Target, a bacterial HigB family toxin from a type II toxin-antitoxin system: MRIFFMRIVSRKAVREATAEHPEWGASLNAWYKIAKNADWKNFADVRNSWKNSDVVGRFVVFDISHNRCRLIATIKYKWRMVYIRRVLSHAEYDEEEWQKS

Starting nanobody: EVQLQASGGGLVQPGGSLRLSCAASGINVRFYTVSWYRQAPGKQREVVATIGSFGRTKYQDSVEGRFTISRDMAKNTVYLQMNSLKPEDTAVYFCNARSNIDESENYWGQGTQVTVSS

Co-folded model of the target and the binder:
Amino acid sequence: MRIFFMRIVSRKAVREATAEHPEWGASLNAWYKIAKNADWKNFADVRNSWKNSDVVGRFVVFDISHNRCRLIATIKYKWRMVYIRRVLSHAEYDEEEWQKS
Amino acid sequence: EVQLQASGGGLVQPGGSLRLSCAASGINVRFYTVSWYRQAPGKQREVVATIGSFGRTKYQDSVEGRFTISRDMAKNTVYLQMNSLKPEDTAVYFCNARSNIDESENYWGQGTQVTVSS
């Protein structure tokens, strides 16, 4: 039996975000567990796994609201790859958004 | 397909009020910066009000205190409440949605005319 689970690149990004912001740890770890045990074929599967997510251009943004942060990823569904690009606090996301607006 | 549908414009006397709506489809306004712009005849398009993805707002000095930008997440719609309207507010109003995460995400709605005259 072939099992297709997502490969998360990388756990280091989650660990670094957790170390810098310990209050994020539970929600980030919950997200990580869900993602690594998922077989996401398309964005509908992603939304079923993590309700507070959406597509923004070529990225998927996950709202990890218990710890007030957003995780930005690119997902290669064919290859079952999730690339964590950024993990930002609400404040960091808001400030960057404002500077670029 | 992404669409921003602006509506709610009209003719109103000075001191009057109007509420503009920007109904979005194909994107979730929760994750975008949404702005109202206006363009008067013979002038460059200018930003009037902005609401960020977390709800932070800012306004052009000339409209601050009179205009309020807001959103209804259930309707995926952004509003511009315009009070104490002046003749200089006469313009075509446009809504715009942008992302800080993906710079290719820059969408414009069609305009809605606001005319303030006695």

The site spans the target's strands and loops from about K51 to I72, including a hydrophobic patch at V56, F59, V61 and I72, plus an acidic helix running from H90 to K100. Numbering is sequential along each chain, with no antibody scheme, and every swap is in the binder. All structures and binding outcomes here come from computation, not experiment.

The first mutant combines Y32I in CDR1 with D102G in CDR3, and predicted affinity drops sharply. Originally, Y32 rests on target V56, while D102 lies against the target's G57 and F59 and hydrogen-bonds to its R58 backbone. The mutant has no reliable modelled pose, so its contacts can't be read.

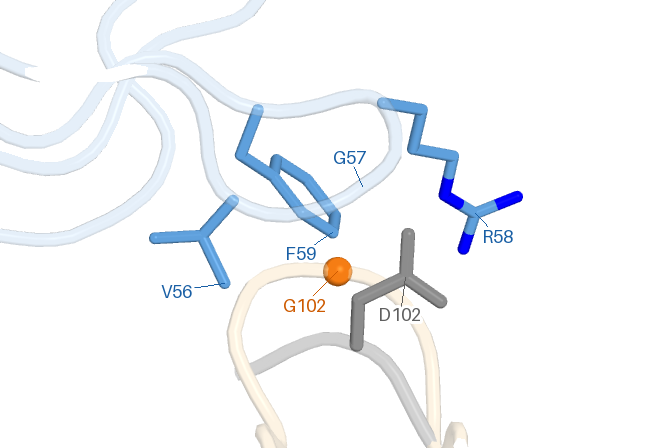
D102G overlaid on the earlier pose near target V56 to F59, with the old side chain gray, the new one orange and target residues blue. Each close-up shows one of several predicted models, with close polar atoms joined by dashes; only those that persist from model to model count as bonds in the text.

Swapping in R56K (CDR2) and N100H (CDR3) leaves predicted binding about the same. The lysine keeps target W98 but loses arginine's salt bridges to D94 and E95. The histidine trades hydrogen bonds to target Y93 and E96 for broader contact with Y93, E96, E97 and K100. The swaps may cancel, or neither may matter much. The starting design remains the running best.

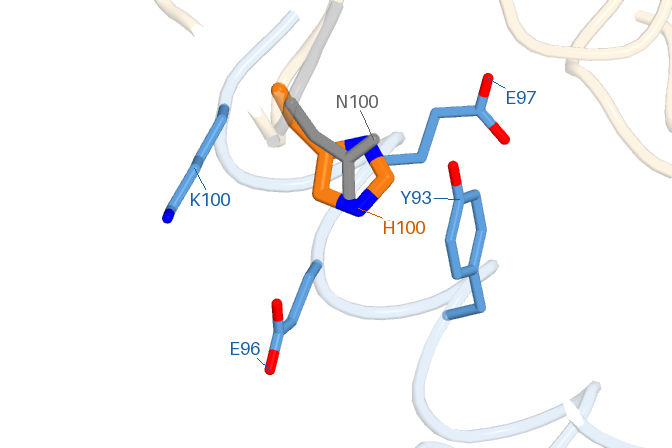
N100H beside target Y93, E96, E97 and K100.

With Y32G, S99R and D102L, the binder is predicted to bind worse. Glycine gives up the ring on target V56, although R99 in CDR3 now reaches that valine and the V55 backbone. L102 finds target F59 and I72 but drops the bond to the R58 backbone, and binder N100 loses much of its hold on the helix.

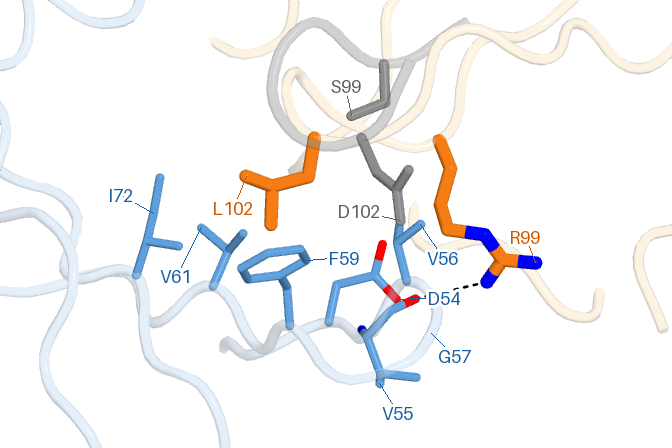
D102L and S99R near target V55, V56, F59 and I72.

For T33F (CDR1) plus R98Y (CDR3), we'd expect weaker binding than the running best's. The new rings lie against the target's helix, F33 at Y93, E97 and W98, and Y98 at E97. They cost hydrogen bonds to target E97 and the K100 backbone, and binder R56 loses its salt bridge to E95. Added bulk may be a poor substitute for polar pairing here.

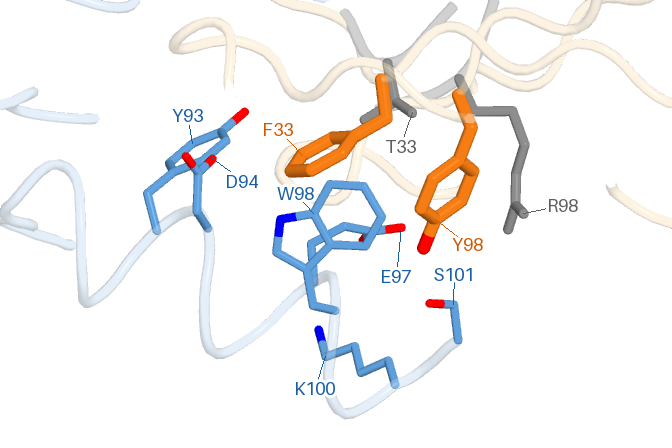
T33F and R98Y near target Y93, E97, W98 and K100.

As a result of N100H and E105A, both in CDR3, predicted affinity rises, and this becomes the running best. H100 again spreads across target Y93, E96, E97 and K100, while position 105 shifts from target G57 to V56, a natural partner for a methyl group. Since N100H with R56K was neutral, either E105A supplies the gain or R56K masked a benefit from the histidine.

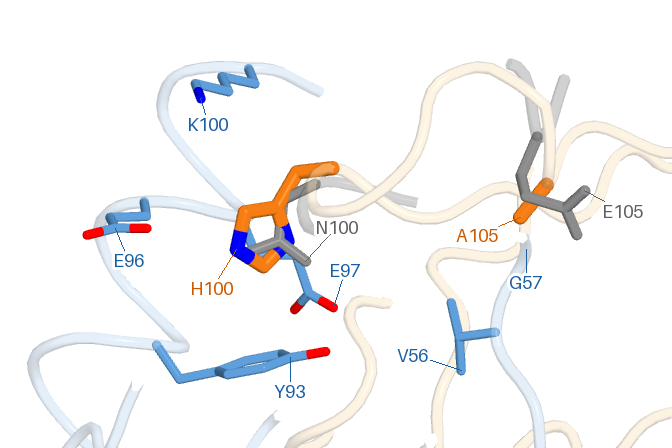
N100H and E105A with target V56, G57, Y93, E96, E97 and K100.

Introducing R56K and K58F in CDR2 impairs predicted binding. K56 again misses the salt bridges to target D94 and E95. K58 had leaned on target W98 and hydrogen-bonded to S101, whereas phenylalanine has no donor and only grazes W98. R56K was tolerated in an earlier pairing, which casts some suspicion on K58F without isolating it.

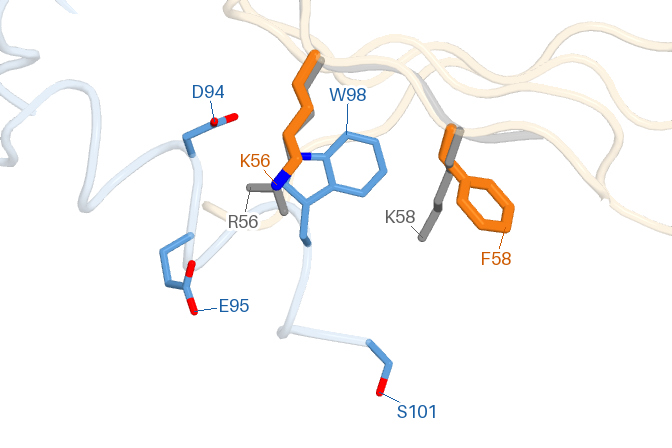
R56K and K58F near target D94, E95, W98 and S101.

With N28Q and Y32W in CDR1, the binder is predicted to bind better, and both swaps join the running best. The longer glutamine keeps a backbone hydrogen bond to target D54 and also reaches R47 and the S53 backbone. Tryptophan stays on target V56, exchanging tyrosine's bond to the V55 backbone for one to D54. An indole suits such a spot, offering a greasy face and an NH donor, though either swap could carry the gain.

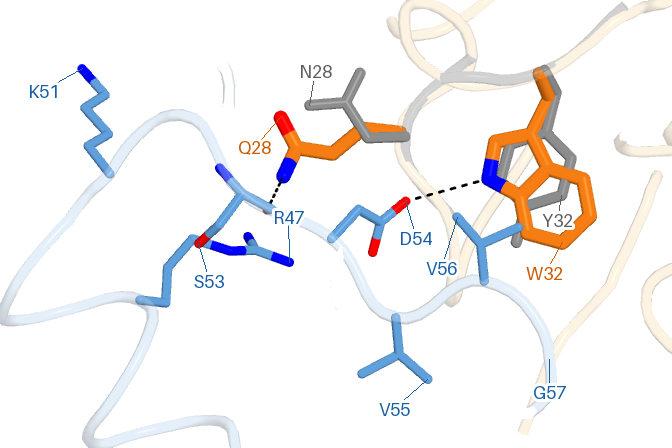
Y32W and N28Q beside target R47, S53, D54, V55 and V56.

For Q28H, I101Y and D102Q, we'd expect much weaker binding. H28 hydrogen-bonds to target R47 but lets go of S53. In CDR3, I101 sits among target V56, F59, I72 and Y93, and the bulkier tyrosine loses V56. Neutral Q102 keeps the bond to target R58's backbone, but loses F59 and the salt bridge that D102 makes with R58 in the running best.

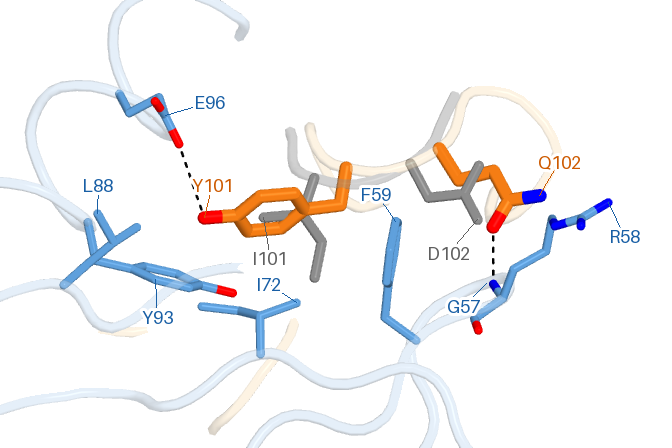
I101Y and D102Q near target G57, R58, F59, I72 and Y93.

Combining S53R (CDR2) with I101V costs a great deal of predicted affinity. The binder's small S53 hydrogen-bonds to both target R70 and E97. Arginine forms a salt bridge with E97 but puts positive charge beside R70. V101 keeps isoleucine's partners and adds target V61, so charge repulsion looks the likelier culprit, though the two aren't tested separately.

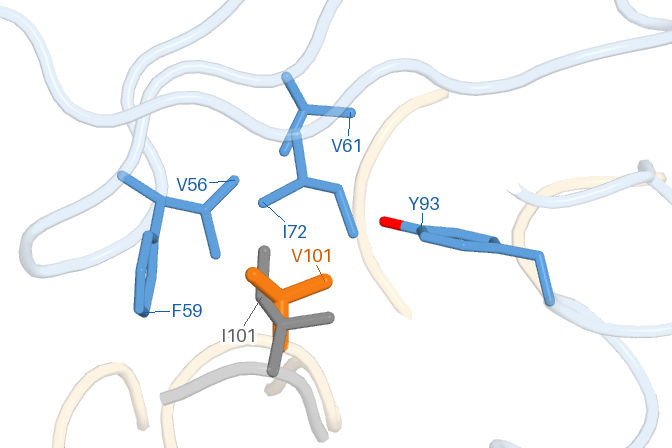
I101V among target V56, F59, V61, I72 and Y93.

Swapped into the running best, F54I, I101P and D102G badly impair predicted binding. F54 in CDR2 nestles among target N67, R70, H90, Y93 and D94, and isoleucine keeps all but N67. Proline loses target Y93, and glycine abandons G57 and R58. Both may also change how CDR3 folds, since proline restricts the backbone and glycine loosens it.

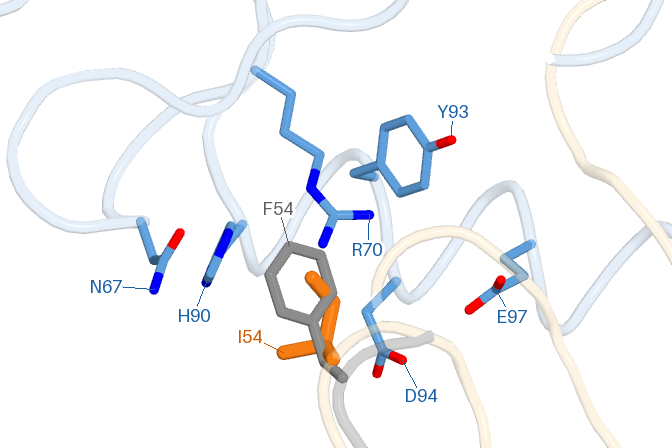
F54I among target N67, R70, H90, Y93 and D94.

With Q28D and G52R, the binder is expected to bind worse. The shorter aspartate no longer reaches target R47 or S53, and leaves an acid next to D54. Arginine at CDR2 position 52 merely brushes target D94, much as glycine brushed E97. Meanwhile, binder R30 loses its salt bridge to target D63, and binder K58 its bonds to S101.

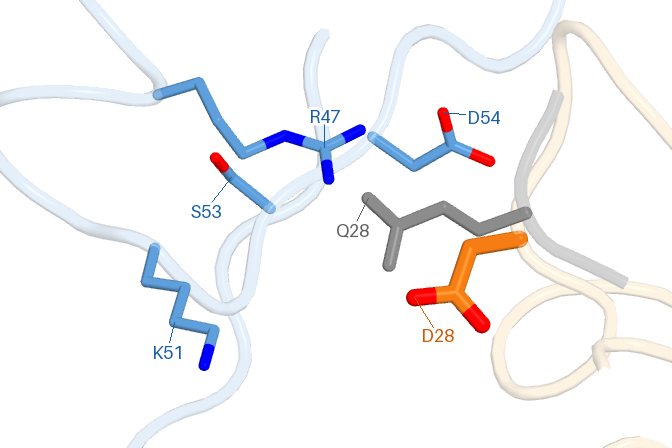
Q28D near target R47, K51, S53 and D54.

For G52N plus F54A, we'd expect weaker binding than the running best's. N52 gains a hydrogen bond to target D94 and contact with E97 and W98. Alanine, however, keeps only target H90 and D94, leaving N67, R70 and Y93. The new polar contact apparently can't make up for the missing ring.

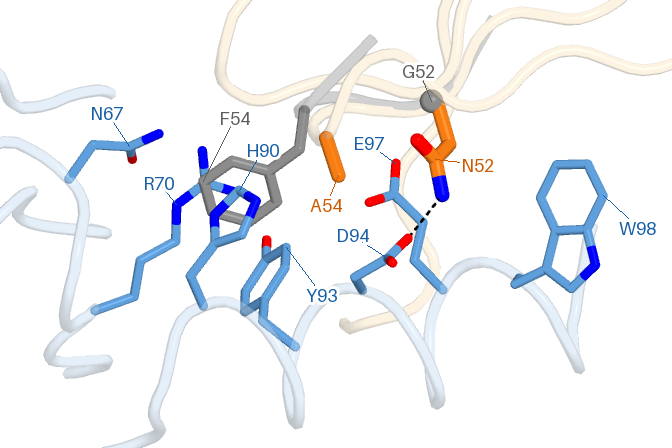
F54A and G52N near target N67, R70, H90, Y93, D94, E97 and W98.

As a result of F31D and the reversion H100N, predicted affinity falls steeply. F31 in CDR1 covers target N52, S53, D54, V61, D63 and R70. Aspartate pairs with R70, but loses most of that coverage and sits near the like charges of D54 and D63. N100 regains its hydrogen bond to target Y93 while losing E96. I'd mainly suspect the acid placed between acids.

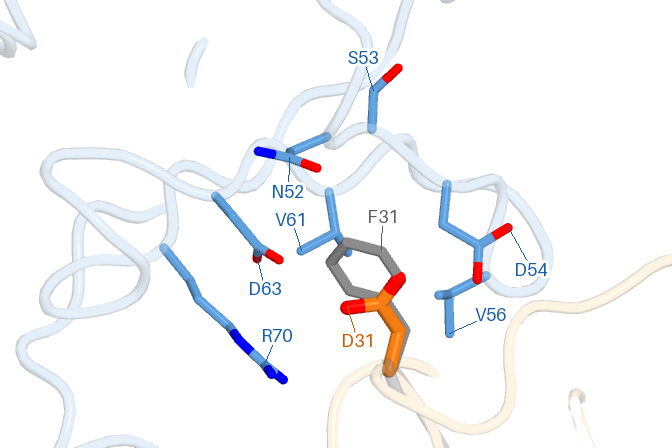
F31D near target N52, S53, D54, V61, D63 and R70.

Bringing in W32L, F54G and D102L strongly impairs predicted binding. L32 has no lasting target contact where tryptophan held D54 and V56, and G54 gives up nearly everything its ring touched. L102 settles onto target V56, F59, V61 and I72 at the expense of R58. That extra hydrophobic contact doesn't rescue the combination.

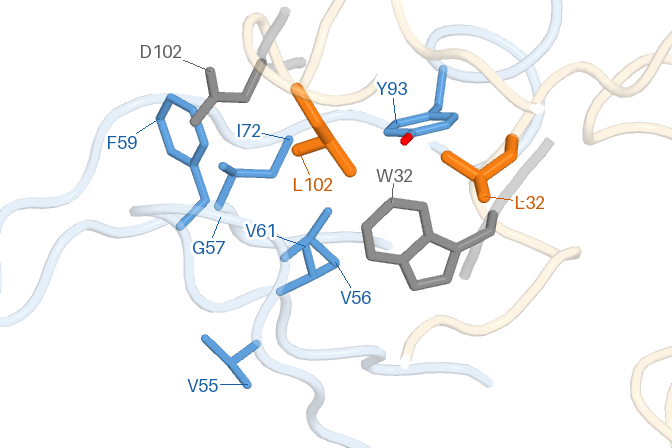
D102L and W32L near target V56, G57, F59, V61 and I72.

With R30A, S99M and I101T, the binder is predicted to bind much worse. A30 in CDR1 loses the salt bridge to target D63 but keeps its backbone bond to R70. M99 reaches target V56, V61 and Y93, where serine made only glancing contact. T101 retains just I72 of isoleucine's partners, suggesting that a small polar residue serves this greasy patch poorly.

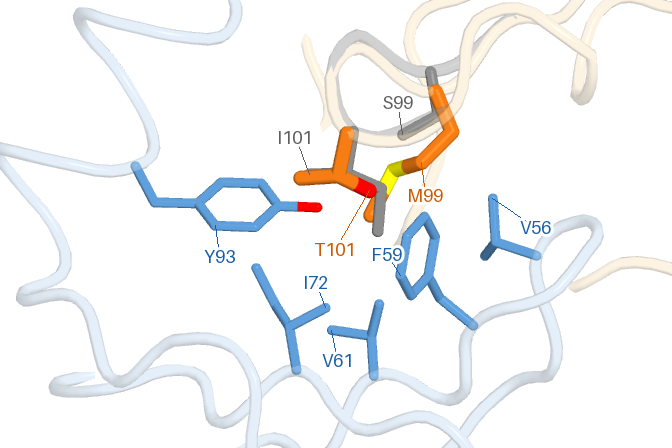
I101T and S99M among target V56, F59, V61, I72 and Y93.

For K58A plus D102T, we'd expect far weaker binding. Alanine still touches target W98 but loses the hydrogen bonds to S101. Threonine lies against target V56 and F59, with neither the salt bridge nor the backbone bond to R58. Polar anchors thus disappear on both sides of the site, and either loss could matter.

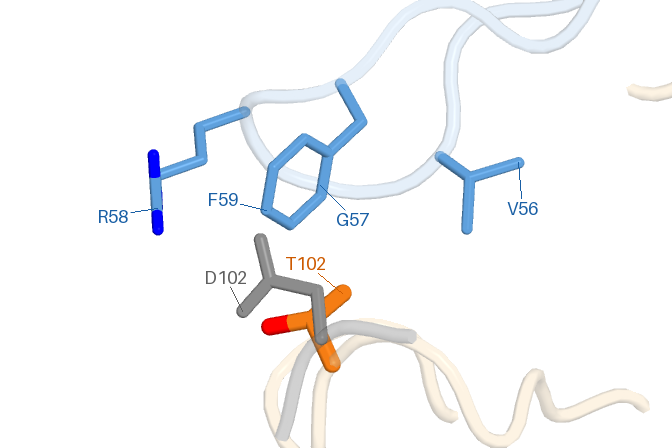
D102T beside target V56, G57, R58 and F59.

With R30S, T33S and I101L, predicted affinity improves, making this the running best. S30 keeps the backbone bond to target R70 and drops the D63 salt bridge, which therefore seems dispensable. S33 touches target E97 without threonine's hydrogen bond. L101 has the same partners as isoleucine: target V56, F59, I72 and Y93. Leucine may fit them more comfortably, but the contacts don't explain the gain.

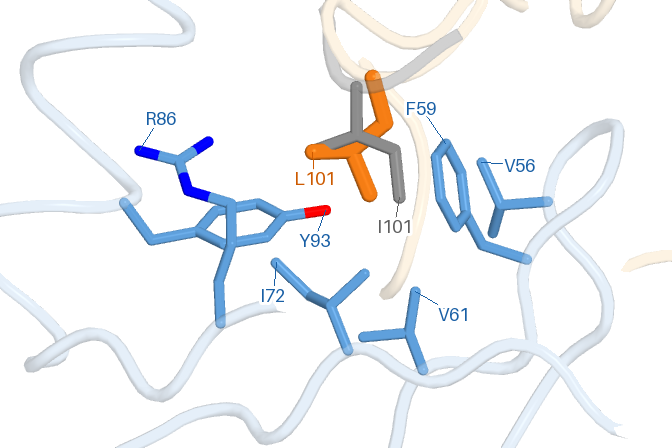
I101L among target V56, F59, I72 and Y93.

Swapping in R56Y, R98Y and S99M severely impairs predicted binding. Y56 hydrogen-bonds to target E97 and stays by W98, but can't form arginine's salt bridges to D94 and E95. Y98 only skims target K100, from a position with no steady contact before. M99 moves onto target V56, while binder L101 loses that valine and D102 loses its bond to the R58 backbone. Methionine may be crowding its neighbours.

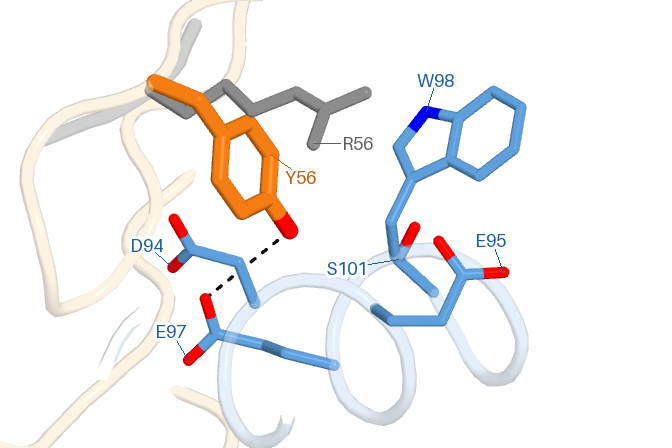
R56Y near target D94, E95, E97 and W98.

The best design overall carries N28Q, R30S, Y32W, T33S, N100H, I101L and E105A. It is predicted to bind far better than the starting nanobody, with a confidently modelled interface.

Final sequence: EVQLQASGGGLVQPGGSLRLSCAASGIQVSFWSVSWYRQAPGKQREVVATIGSFGRTKYQDSVEGRFTISRDMAKNTVYLQMNSLKPEDTAVYFCNARSHLDESANYWGQGTQVTVSS

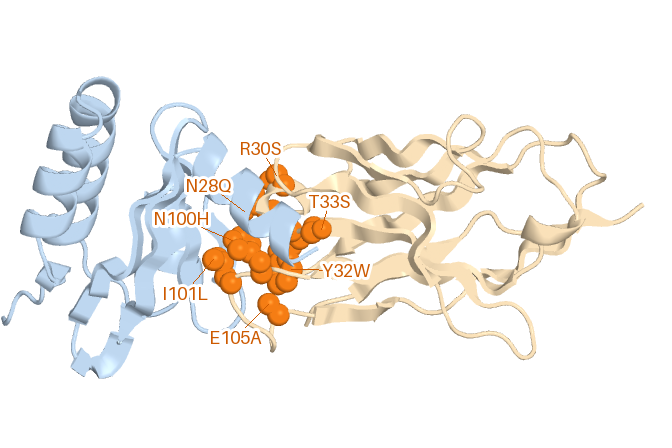
The final complex, with the target pale blue, the binder pale orange and side chains that differ from the start as orange spheres.

So what does this target want? Every mutant carries several swaps, so these preferences are inferences. Along the target's strands, the predictions favor binder F31 over V61 and its polar neighbours, W32 on V56 with a bond to D54, and Q28 reaching R47 and S53. In CDR3 they favor leucine at 101 against the hydrophobic patch, a small A105 by target V56, and D102 at the G57 to F59 stretch. Every mutant that replaces D102 fares worse.

Along the helix, the predictions favor binder F54 among target R70, H90 and Y93, a small hydrogen-bonding S53 between R70 and E97, and H100 across Y93 to K100. Binder K58 suits target W98 and S101, and R56 suits D94 and E95, although lysine is tolerated there in one pairing. Serine is enough at binder positions 30 and 33.

The predictions argue against acids at binder 28 or 31 near target D54, arginine at binder 53 beside target R70, and removing the rings at binder 31, 32 or 54. Mutants with larger residues at binder 52 or 99 also fall behind, as do those that trade the polar anchors at binder 58 and 102 for hydrophobic side chains.